Student: What surface does the binder cover on our target, the BON domain-containing protein from Geodermatophilus obscurus? The binder is a nanobody, numbered sequentially along its chain rather than by an antibody scheme.

Target sequence: MSEMSTDRSPELGQYEIRLEGRLHSRWAAWFDGMSLTNESDGTTVLSGPVVDQAALHGLLQKVRDAGLPLISVAQVDPPRPMCPAPSLADPSTHTGRST

Starting nanobody: EVQLVESGGGLVQPGGSLRLSCTTSTSMSNVWTAGWYRQAPGKQRELVASIISDGSTKYADSMKGRFTISRDNARNTVFLEMNNLTTEDTAVYYCNAFVQGTPHYYQSYWGQGTQVTVSS

Predicted structure:
Amino acid sequence: MSEMSTDRSPELGQYEIRLEGRLHSRWAAWFDGMSLTNESDGTTVLSGPVVDQAALHGLLQKVRDAGLPLISVAQVDPPRPMCPAPSLADPSTHTGRST
Amino acid sequence: EVQLVESGGGLVQPGGSLRLSCTTSTSMSNVWTAGWYRQAPGKQRELVASIISDGSTKYADSMKGRFTISRDNARNTVFLEMNNLTTEDTAVYYCNAFVQGTPHYYQSYWGQGTQVTVSS
């Protein structure tokens, strides 16, 4: 583990949090790092990266404080391993035909 | 699928009390938040009270001091104690649970609703 500034980039990947009802676009600043979209079916979708479970629960708490019912949370684009295991050396994986 | 079953609704006079119960088919350890919403005719569904897994509670301002939400994890049950009821409290009350299926997926489930009628 490197220093405390080990990049906590989106370890959990992209998430969608769906709410019943509409939020005005001004609420986007309330949910830092999330994009806010009002759907035609009368729901609101917050989309964006989530770095860990504590961050996810913090977002859910903020959503609950906004007063709209939660519908669902789903991981949309899960993270991929950025460093393959040693048994999958990059040259072999990149060629696809490492023979 | 998670099932929620409400009970305890009914007819009560103004100033009266009711206790609503909601039993879940899943362990309460899987429930991140549970709560009660209500919907009066012609109105949108609104929060009444909620409780999260750490026991913290939230109430709509108009229910403050009159309603108490609690959970009994051993019996997979969420309660709503309603006191000093008024005609404005007349609505269908719905139990809601926000359930973790996996670490990456949560879904809301709703009961069928129980009618509360406050009438003099």
């Amino acid at each position: 583990m490197s220093e405390m500034s080990t990049d906590r980039s989106p370890e959990l990947g992209q998430y969608e949090i769906r709410l019943e009802g509409r939020l005005h676009s001004r609420w986007a600043a309330w949910f830092d790092g999330m994009s806010l979209t009002n759907e035609s079916d009368g729901t609101t979708v917050l989309s964006g990266p989530v770095v860990d479970q504590a961050a996810l629960h913090g977002l859910l708490q903020k959503v609950r404080d906004a007063g709209l019912p939660l519908i669902s949370v789903a991981q949309v684009d899960p993270p991929r391993p950025m460093c393959p295991a040693p048994s999958l050396a990059d040259p072999s994986t990149h060629t696809g035909r490492s023979t | 699928e998670v099932q929620l079953v409400e009970s305890g609704g009914g007819l009560v006079q103004p100033g009266g009390s009711l206790r609503l119960s909601c039993t879940t088919s899943t362990s309460m350890s899987n429930v991140w938040t549970a709560g009660w919403y209500r919907q009066a005719p012609g109105k949108q569904r609104e929060l009444v009270a909620s409780i999260i897994s750490d026991g913290s509670t939230k109430y709509a301002d108009s229910m403050k001091g009159r309603f108490t939400i609690s959970r009994d994890n051993a019996r997979n049950t969420v309660f709503l104690e309603m006191n000093n009821l008024t005609t404005e409290d007349t609505a269908v009350y719905y139990c809601n649970a926000f359930v973790q299926g996996t670490p990456h997926y949560y879904q809301s489930y709703w009961g069928q609703g129980t009618q509360v009628t406050v009438s003099s």

Tutor: It covers a target helix bearing H57, L60 and R64, a loop containing P69 and L70, and a strand from I71 to Q75. The nanobody's CDR1 and CDR2 loops face the helix, while CDR3 pairs with the strand. Every structure and binding outcome we discuss is a computational prediction, not a measurement.

Student: The first trial is G101L, at a CDR3 glycine with no steady target contact. What happens?

Tutor: Predicted binding is improved, and this becomes the running best. The leucine has no lasting contact either, so the contacts don't explain the gain.

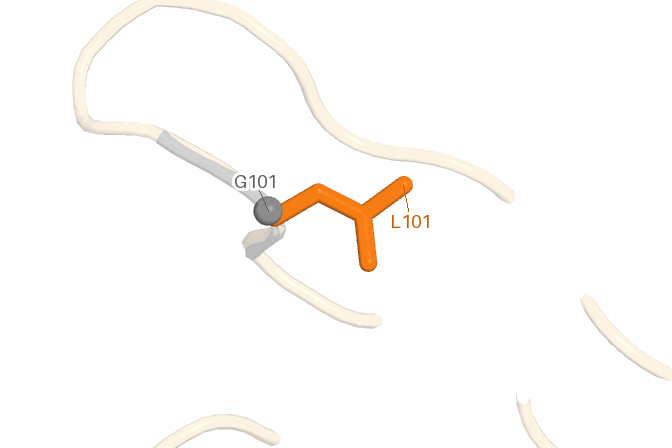
G101L is shown with no target residue near enough to draw; close-ups use gray for the old side chain, orange for the new and blue for the target. Only one of the repeated predictions is pictured each time, with dashes for its possible hydrogen bonds; the text goes by what most predictions agree on, which may be fewer bonds.

Student: What about W32F in CDR1, where the tryptophan rests against the target's L60 and Q61?

Tutor: It underperforms in silico, so tryptophan stays. Phenylalanine lies against target H57 and L60 instead. The smaller ring may cover the helix less well in this particular design.

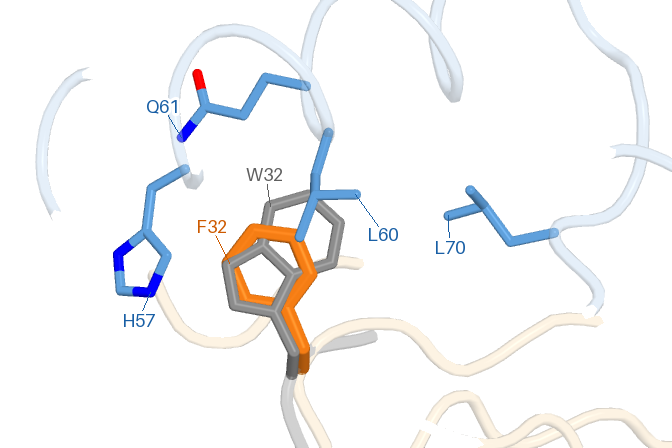
W32F is shown with target H57, L60, Q61 and L70.

Student: Next come I52T, H104I and Q107S together. Binder I52 leans on target R64, and Q107 grazes target I71 and S72. Binder H104 packs against target Y15 and Q75, hydrogen-bonding to the former and pairing backbones with the latter.

Tutor: The combination ranks far worse and is dropped. No reliable binding arrangement emerges. Isoleucine cannot make histidine's side-chain hydrogen bond, which may matter, but no single replacement can be blamed.

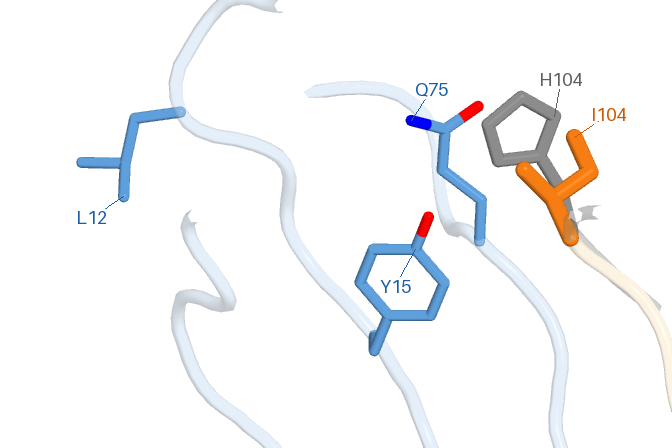
H104I is shown with target L12, Y15 and Q75.

Student: And S108L? This CDR3 serine hydrogen-bonds to the backbone of target L70, and both touches and pairs backbones with target I71.

Tutor: Predicted binding is reduced, so serine remains. Leucine keeps the pairing and presses against L70 and I71, but the bond to L70 goes, and binder framework residues Y37 and W110 lose contact with target P69. Bulk here probably nudges the framework off the loop.

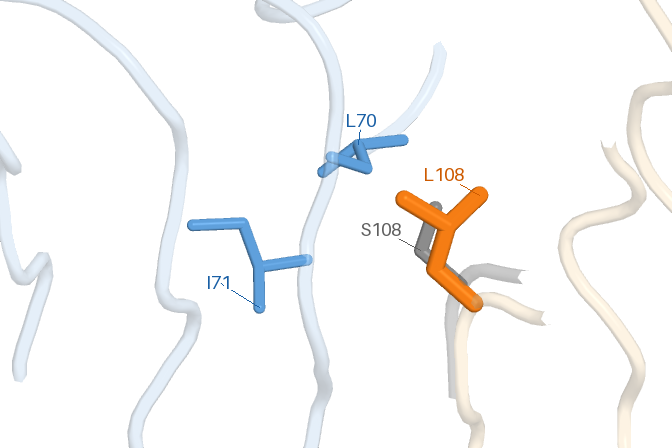
S108L is shown with target L70 and I71.

Student: How does F98L fare? That CDR3 ring contacts target L60, L70, S72 and V73.

Tutor: It outperforms the running best in silico and is carried forward with G101L. Leucine packs only against L70. Elsewhere, binder S50 gains packing with target R64 and binder S108 gains a hydrogen bond to the I71 backbone, while binder P103 loses its backbone bond to target Q53. A smaller hydrophobic side chain may let its neighbours settle better.

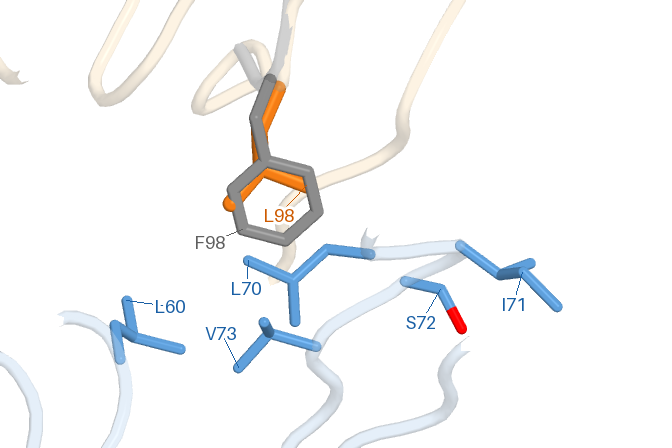
F98L is shown with target L60, L70, I71, S72 and V73.

Student: W32F now comes up on this new background, where the tryptophan touches target H57 and L60. What is the result?

Tutor: Predicted binding is essentially unchanged, and the running best keeps tryptophan. Phenylalanine meets the same residues. Its earlier cost seems to depend on context, since F98L is the only difference between the backgrounds.

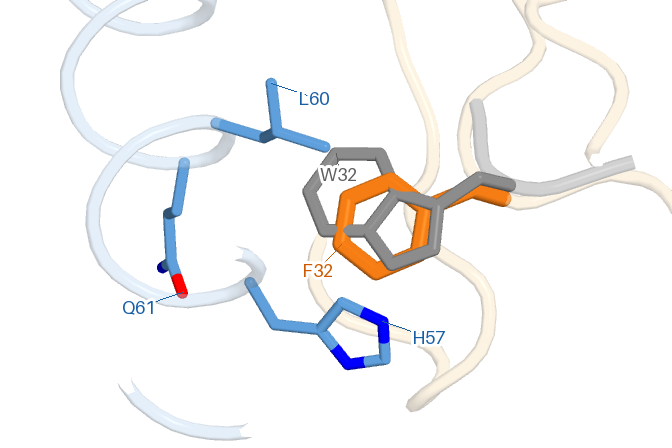
W32F is shown with target H57, L60 and Q61.

Student: What of I52L, T57A and Y105L? Binder I52 sits against target Q61 and R64, T57 just brushes R64, and Y105 rests on target A74.

Tutor: That design is far less likely to bind, by the model, and is set aside. Each new residue keeps its predecessor's contacts, although binder Y106 loses a hydrogen bond to target Q53. The contacts hardly explain so large a drop, and the replacements' effects can't be separated.

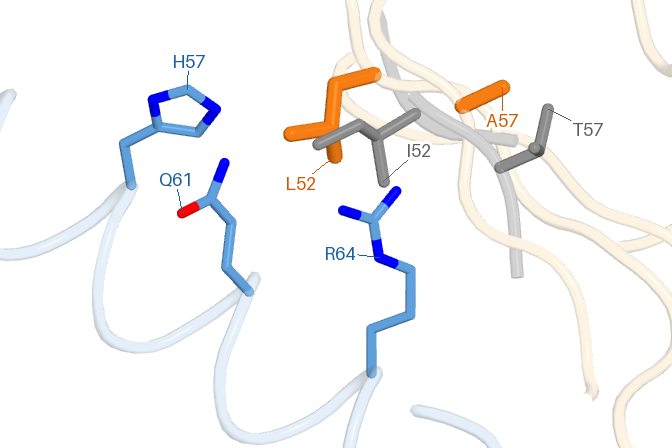
I52L and T57A are shown with target H57, Q61 and R64.

Student: Then I52D alone replaces that CDR2 isoleucine beside target Q61 and R64.

Tutor: Predicted binding is greatly reduced, so isoleucine stays. Aspartate does form a hydrogen bond to Q61 and a salt bridge with R64, while binder Y106 again loses its bond to Q53. The new polar contacts probably fail to repay the lost hydrophobic packing and the cost of stripping water from a charge.

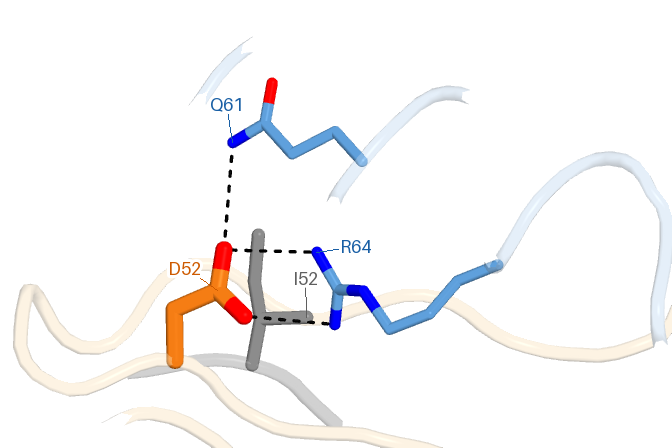
I52D is shown with target Q61 and R64.

Student: What does S108D do, at the serine that bonds to the backbones of target L70 and I71?

Tutor: It ranks far worse and is discarded. The model cannot place the nanobody with confidence. A likely reason is that aspartate is larger, charged and unable to donate a hydrogen bond as serine's hydroxyl does, which suits this spot against the target backbone poorly.

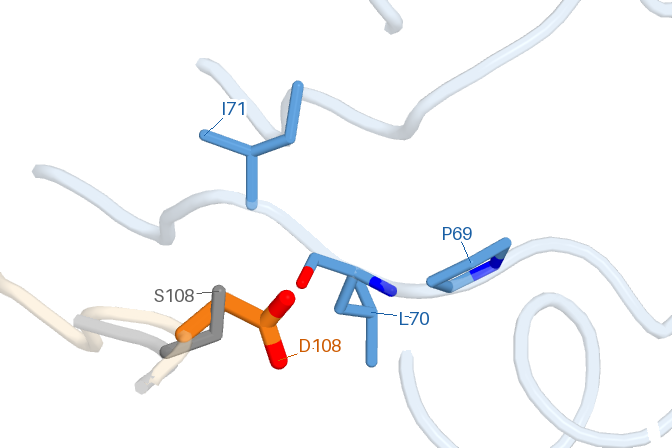
S108D is laid onto the earlier design's pose, with target P69, L70 and I71.

Student: And S50I in CDR2? The serine hydrogen-bonds to target R64 and nestles against it.

Tutor: It underperforms heavily in silico, and serine is retained. Isoleucine still touches R64, but without the hydrogen bond. Binder S56 and K58 also lose their contacts with R64, though binder P103 regains its bond to Q53. The small hydroxyl side chain appears to hold the arginine where the rest of CDR2 can reach it.

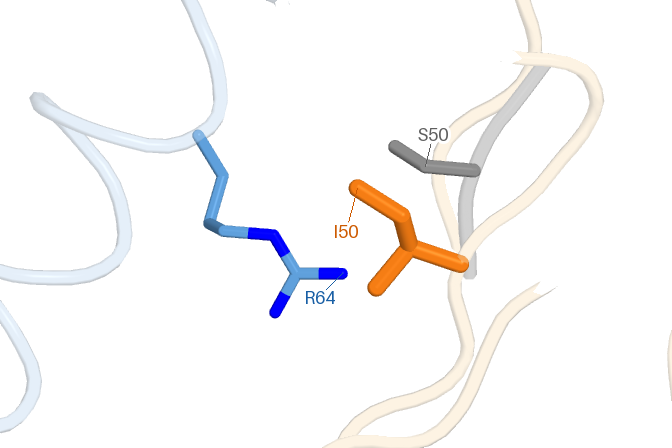
S50I is shown with target R64.

Student: Now W32F, S56P and S108G arrive together. Binder W32 lies on target H57 and L60, S56 bonds to target R64 through backbone and side chain, and S108 bonds to target L70 and I71.

Tutor: This design is more likely to bind, by the model, and all three replacements enter the running best. F32 keeps the helix contacts, P56 the backbone bond to R64, and G108 the backbone pairing with I71. The serines' side-chain bonds disappear, while binder L98 gains contact with target V73. Proline might stiffen CDR2 and glycine might ease the fit along the strand, but no replacement can be credited individually.

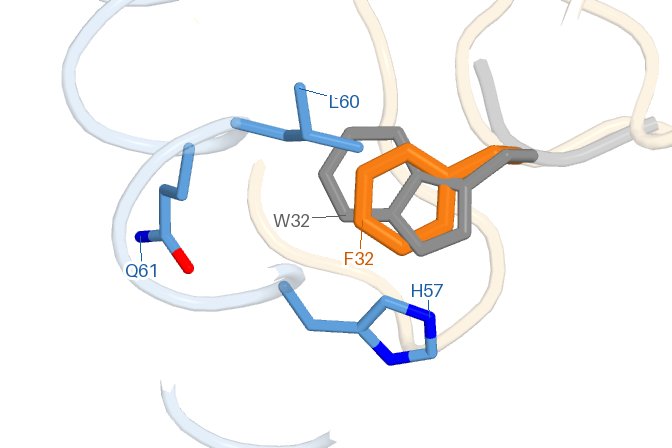
W32F is shown with target H57, L60 and Q61.

Student: L98F restores the original ring where leucine now touches target L70 and V73. How does it compare?

Tutor: It ranks worse, so leucine stays. Phenylalanine reaches target L60, I71 and S72 as well, and target Q53 bonds to binder P103 instead of Y106. Both directions of this swap favor leucine, suggesting that fit matters more here than breadth of contact.

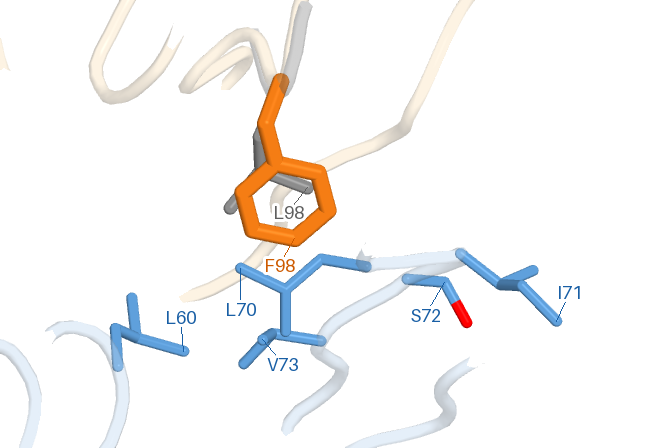
L98F is shown with target L60, L70, I71, S72 and V73.

Student: What about Y106H? This CDR3 tyrosine hydrogen-bonds to target Q53 and H57, packs against L56, L60 and V73, and pairs backbones with V73.

Tutor: Predicted binding is reduced, and tyrosine is kept. Histidine holds on to V73 alone, through packing and backbone pairing. It seems too short to bridge from the strand to the helix.

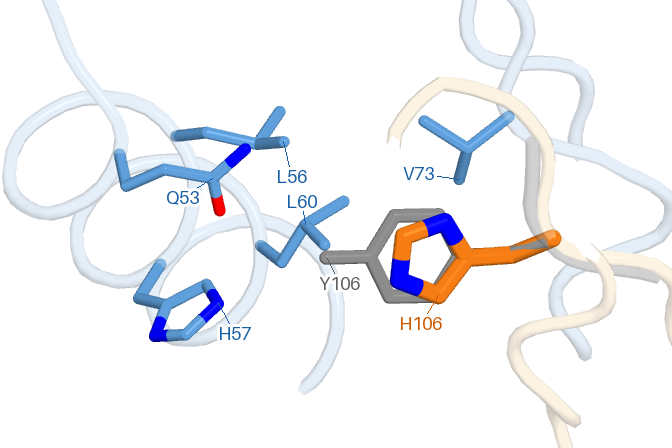
Y106H is shown with target Q53, L56, H57, L60 and V73.

Student: And T57E, at the binder threonine that only skims target R64?

Tutor: It ranks about the same, leaving the running best as it is. Glutamate also only skims R64, so this position probably lies too far to the edge for the charge to help.

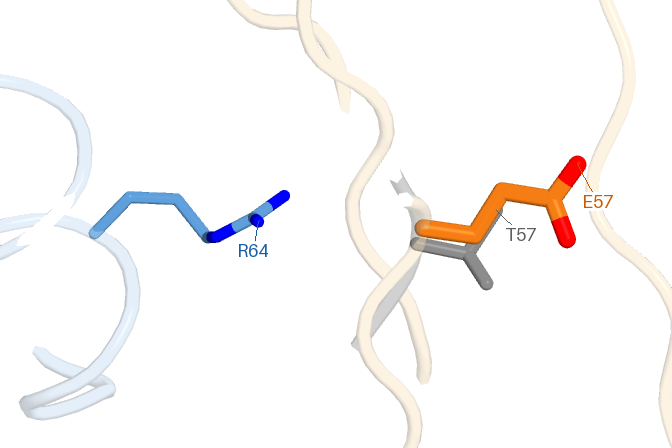
T57E is shown with target R64.

Student: Next are F32N, Y106T and G108R. Binder F32 covers target H57 and L60, Y106 spans helix and strand, and G108 pairs with target I71.

Tutor: By the model, this variant is far less likely to bind, and it is not adopted. It has no dependable placement on the target. Removing two aromatic rings and crowding the strand with arginine could each contribute.

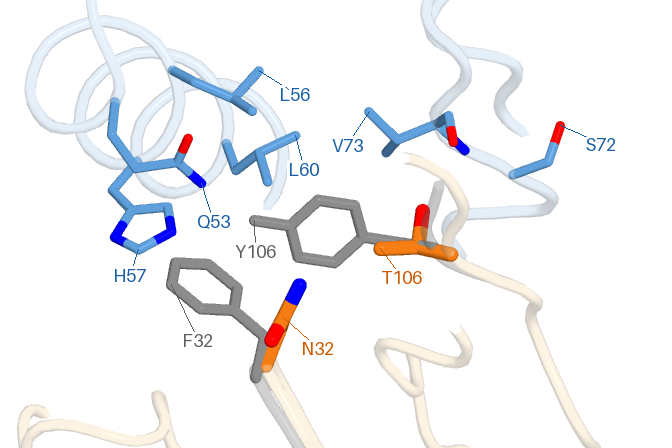
Y106T and F32N are laid onto the earlier design's pose, with target Q53, L56, H57, L60, S72 and V73.

Student: How about T33D? That CDR1 threonine makes only glancing contact with target R64 and L70.

Tutor: It underperforms in silico, so threonine remains. Aspartate packs against R64 and forms a salt bridge, while binder K58 loses its contact with that arginine. The added charge may disturb the existing arrangement around R64.

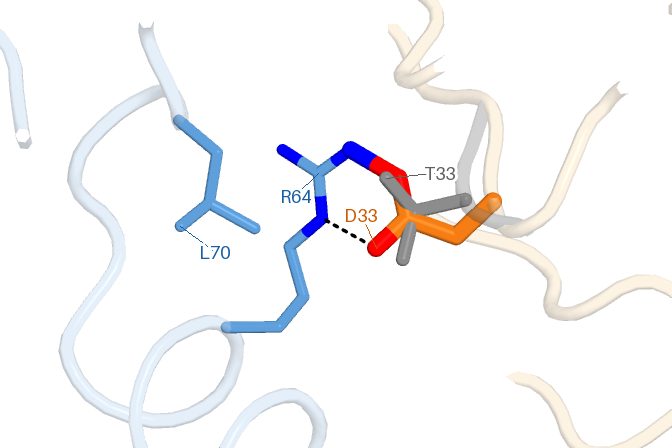
T33D is shown with target R64 and L70.

Student: What happens with S50W, Y106Q and G108S? Binder S50 bonds to target R64, Y106 links target V73 to the helix, and G108 pairs with target I71.

Tutor: Predicted binding is sharply reduced, and the running best stands. No trustworthy complex is predicted. Earlier designs accommodate serine at 108, so the bulky tryptophan and the lost tyrosine are likelier causes, though this trial isolates neither.

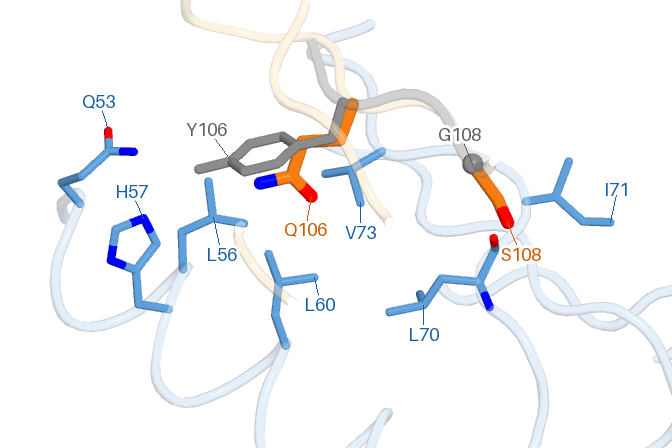
Y106Q and G108S are laid onto the earlier design's pose, with target Q53, L56, H57, L60, L70, I71 and V73.

Student: Which design is best overall?

Tutor: The one carrying W32F, S56P, F98L, G101L and S108G. It ranks far better than the start, and its interface is predicted with confidence.

Final sequence: EVQLVESGGGLVQPGGSLRLSCTTSTSMSNVFTAGWYRQAPGKQRELVASIISDGPTKYADSMKGRFTISRDNARNTVFLEMNNLTTEDTAVYYCNALVQLTPHYYQGYWGQGTQVTVSS

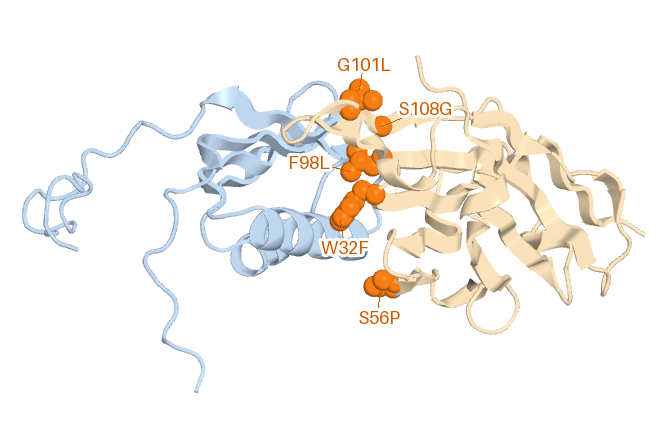
The final complex is shown with the target in pale blue, the binder in pale orange and side chains that differ from the start as orange spheres.

Student: So what does this target want from a binder?

Tutor: The predictions favor a CDR3 whose positions 104, 106 and 108 pair backbones with target Q75, V73 and I71. They prefer tyrosine at 106 to reach the helix, leucine over phenylalanine at 98, and a small residue, glycine or serine, at 108. An aromatic ring at binder position 32 covers target H57 and L60. In the framework, Y37 and W110 rest on target P69, and R45 forms a salt bridge with target E20, though no trial varies them.

Around target R64, the predictions favor a small hydrogen-bonding serine at 50 and a hydrophobic isoleucine at 52. They argue against bulk at 50, bulk or charge at 108, and a shorter side chain at 106. Acidic residues near R64 bring no predicted gain: glutamate at 57 makes little difference, and aspartate at 33 or 52 reduces predicted binding despite forming a salt bridge.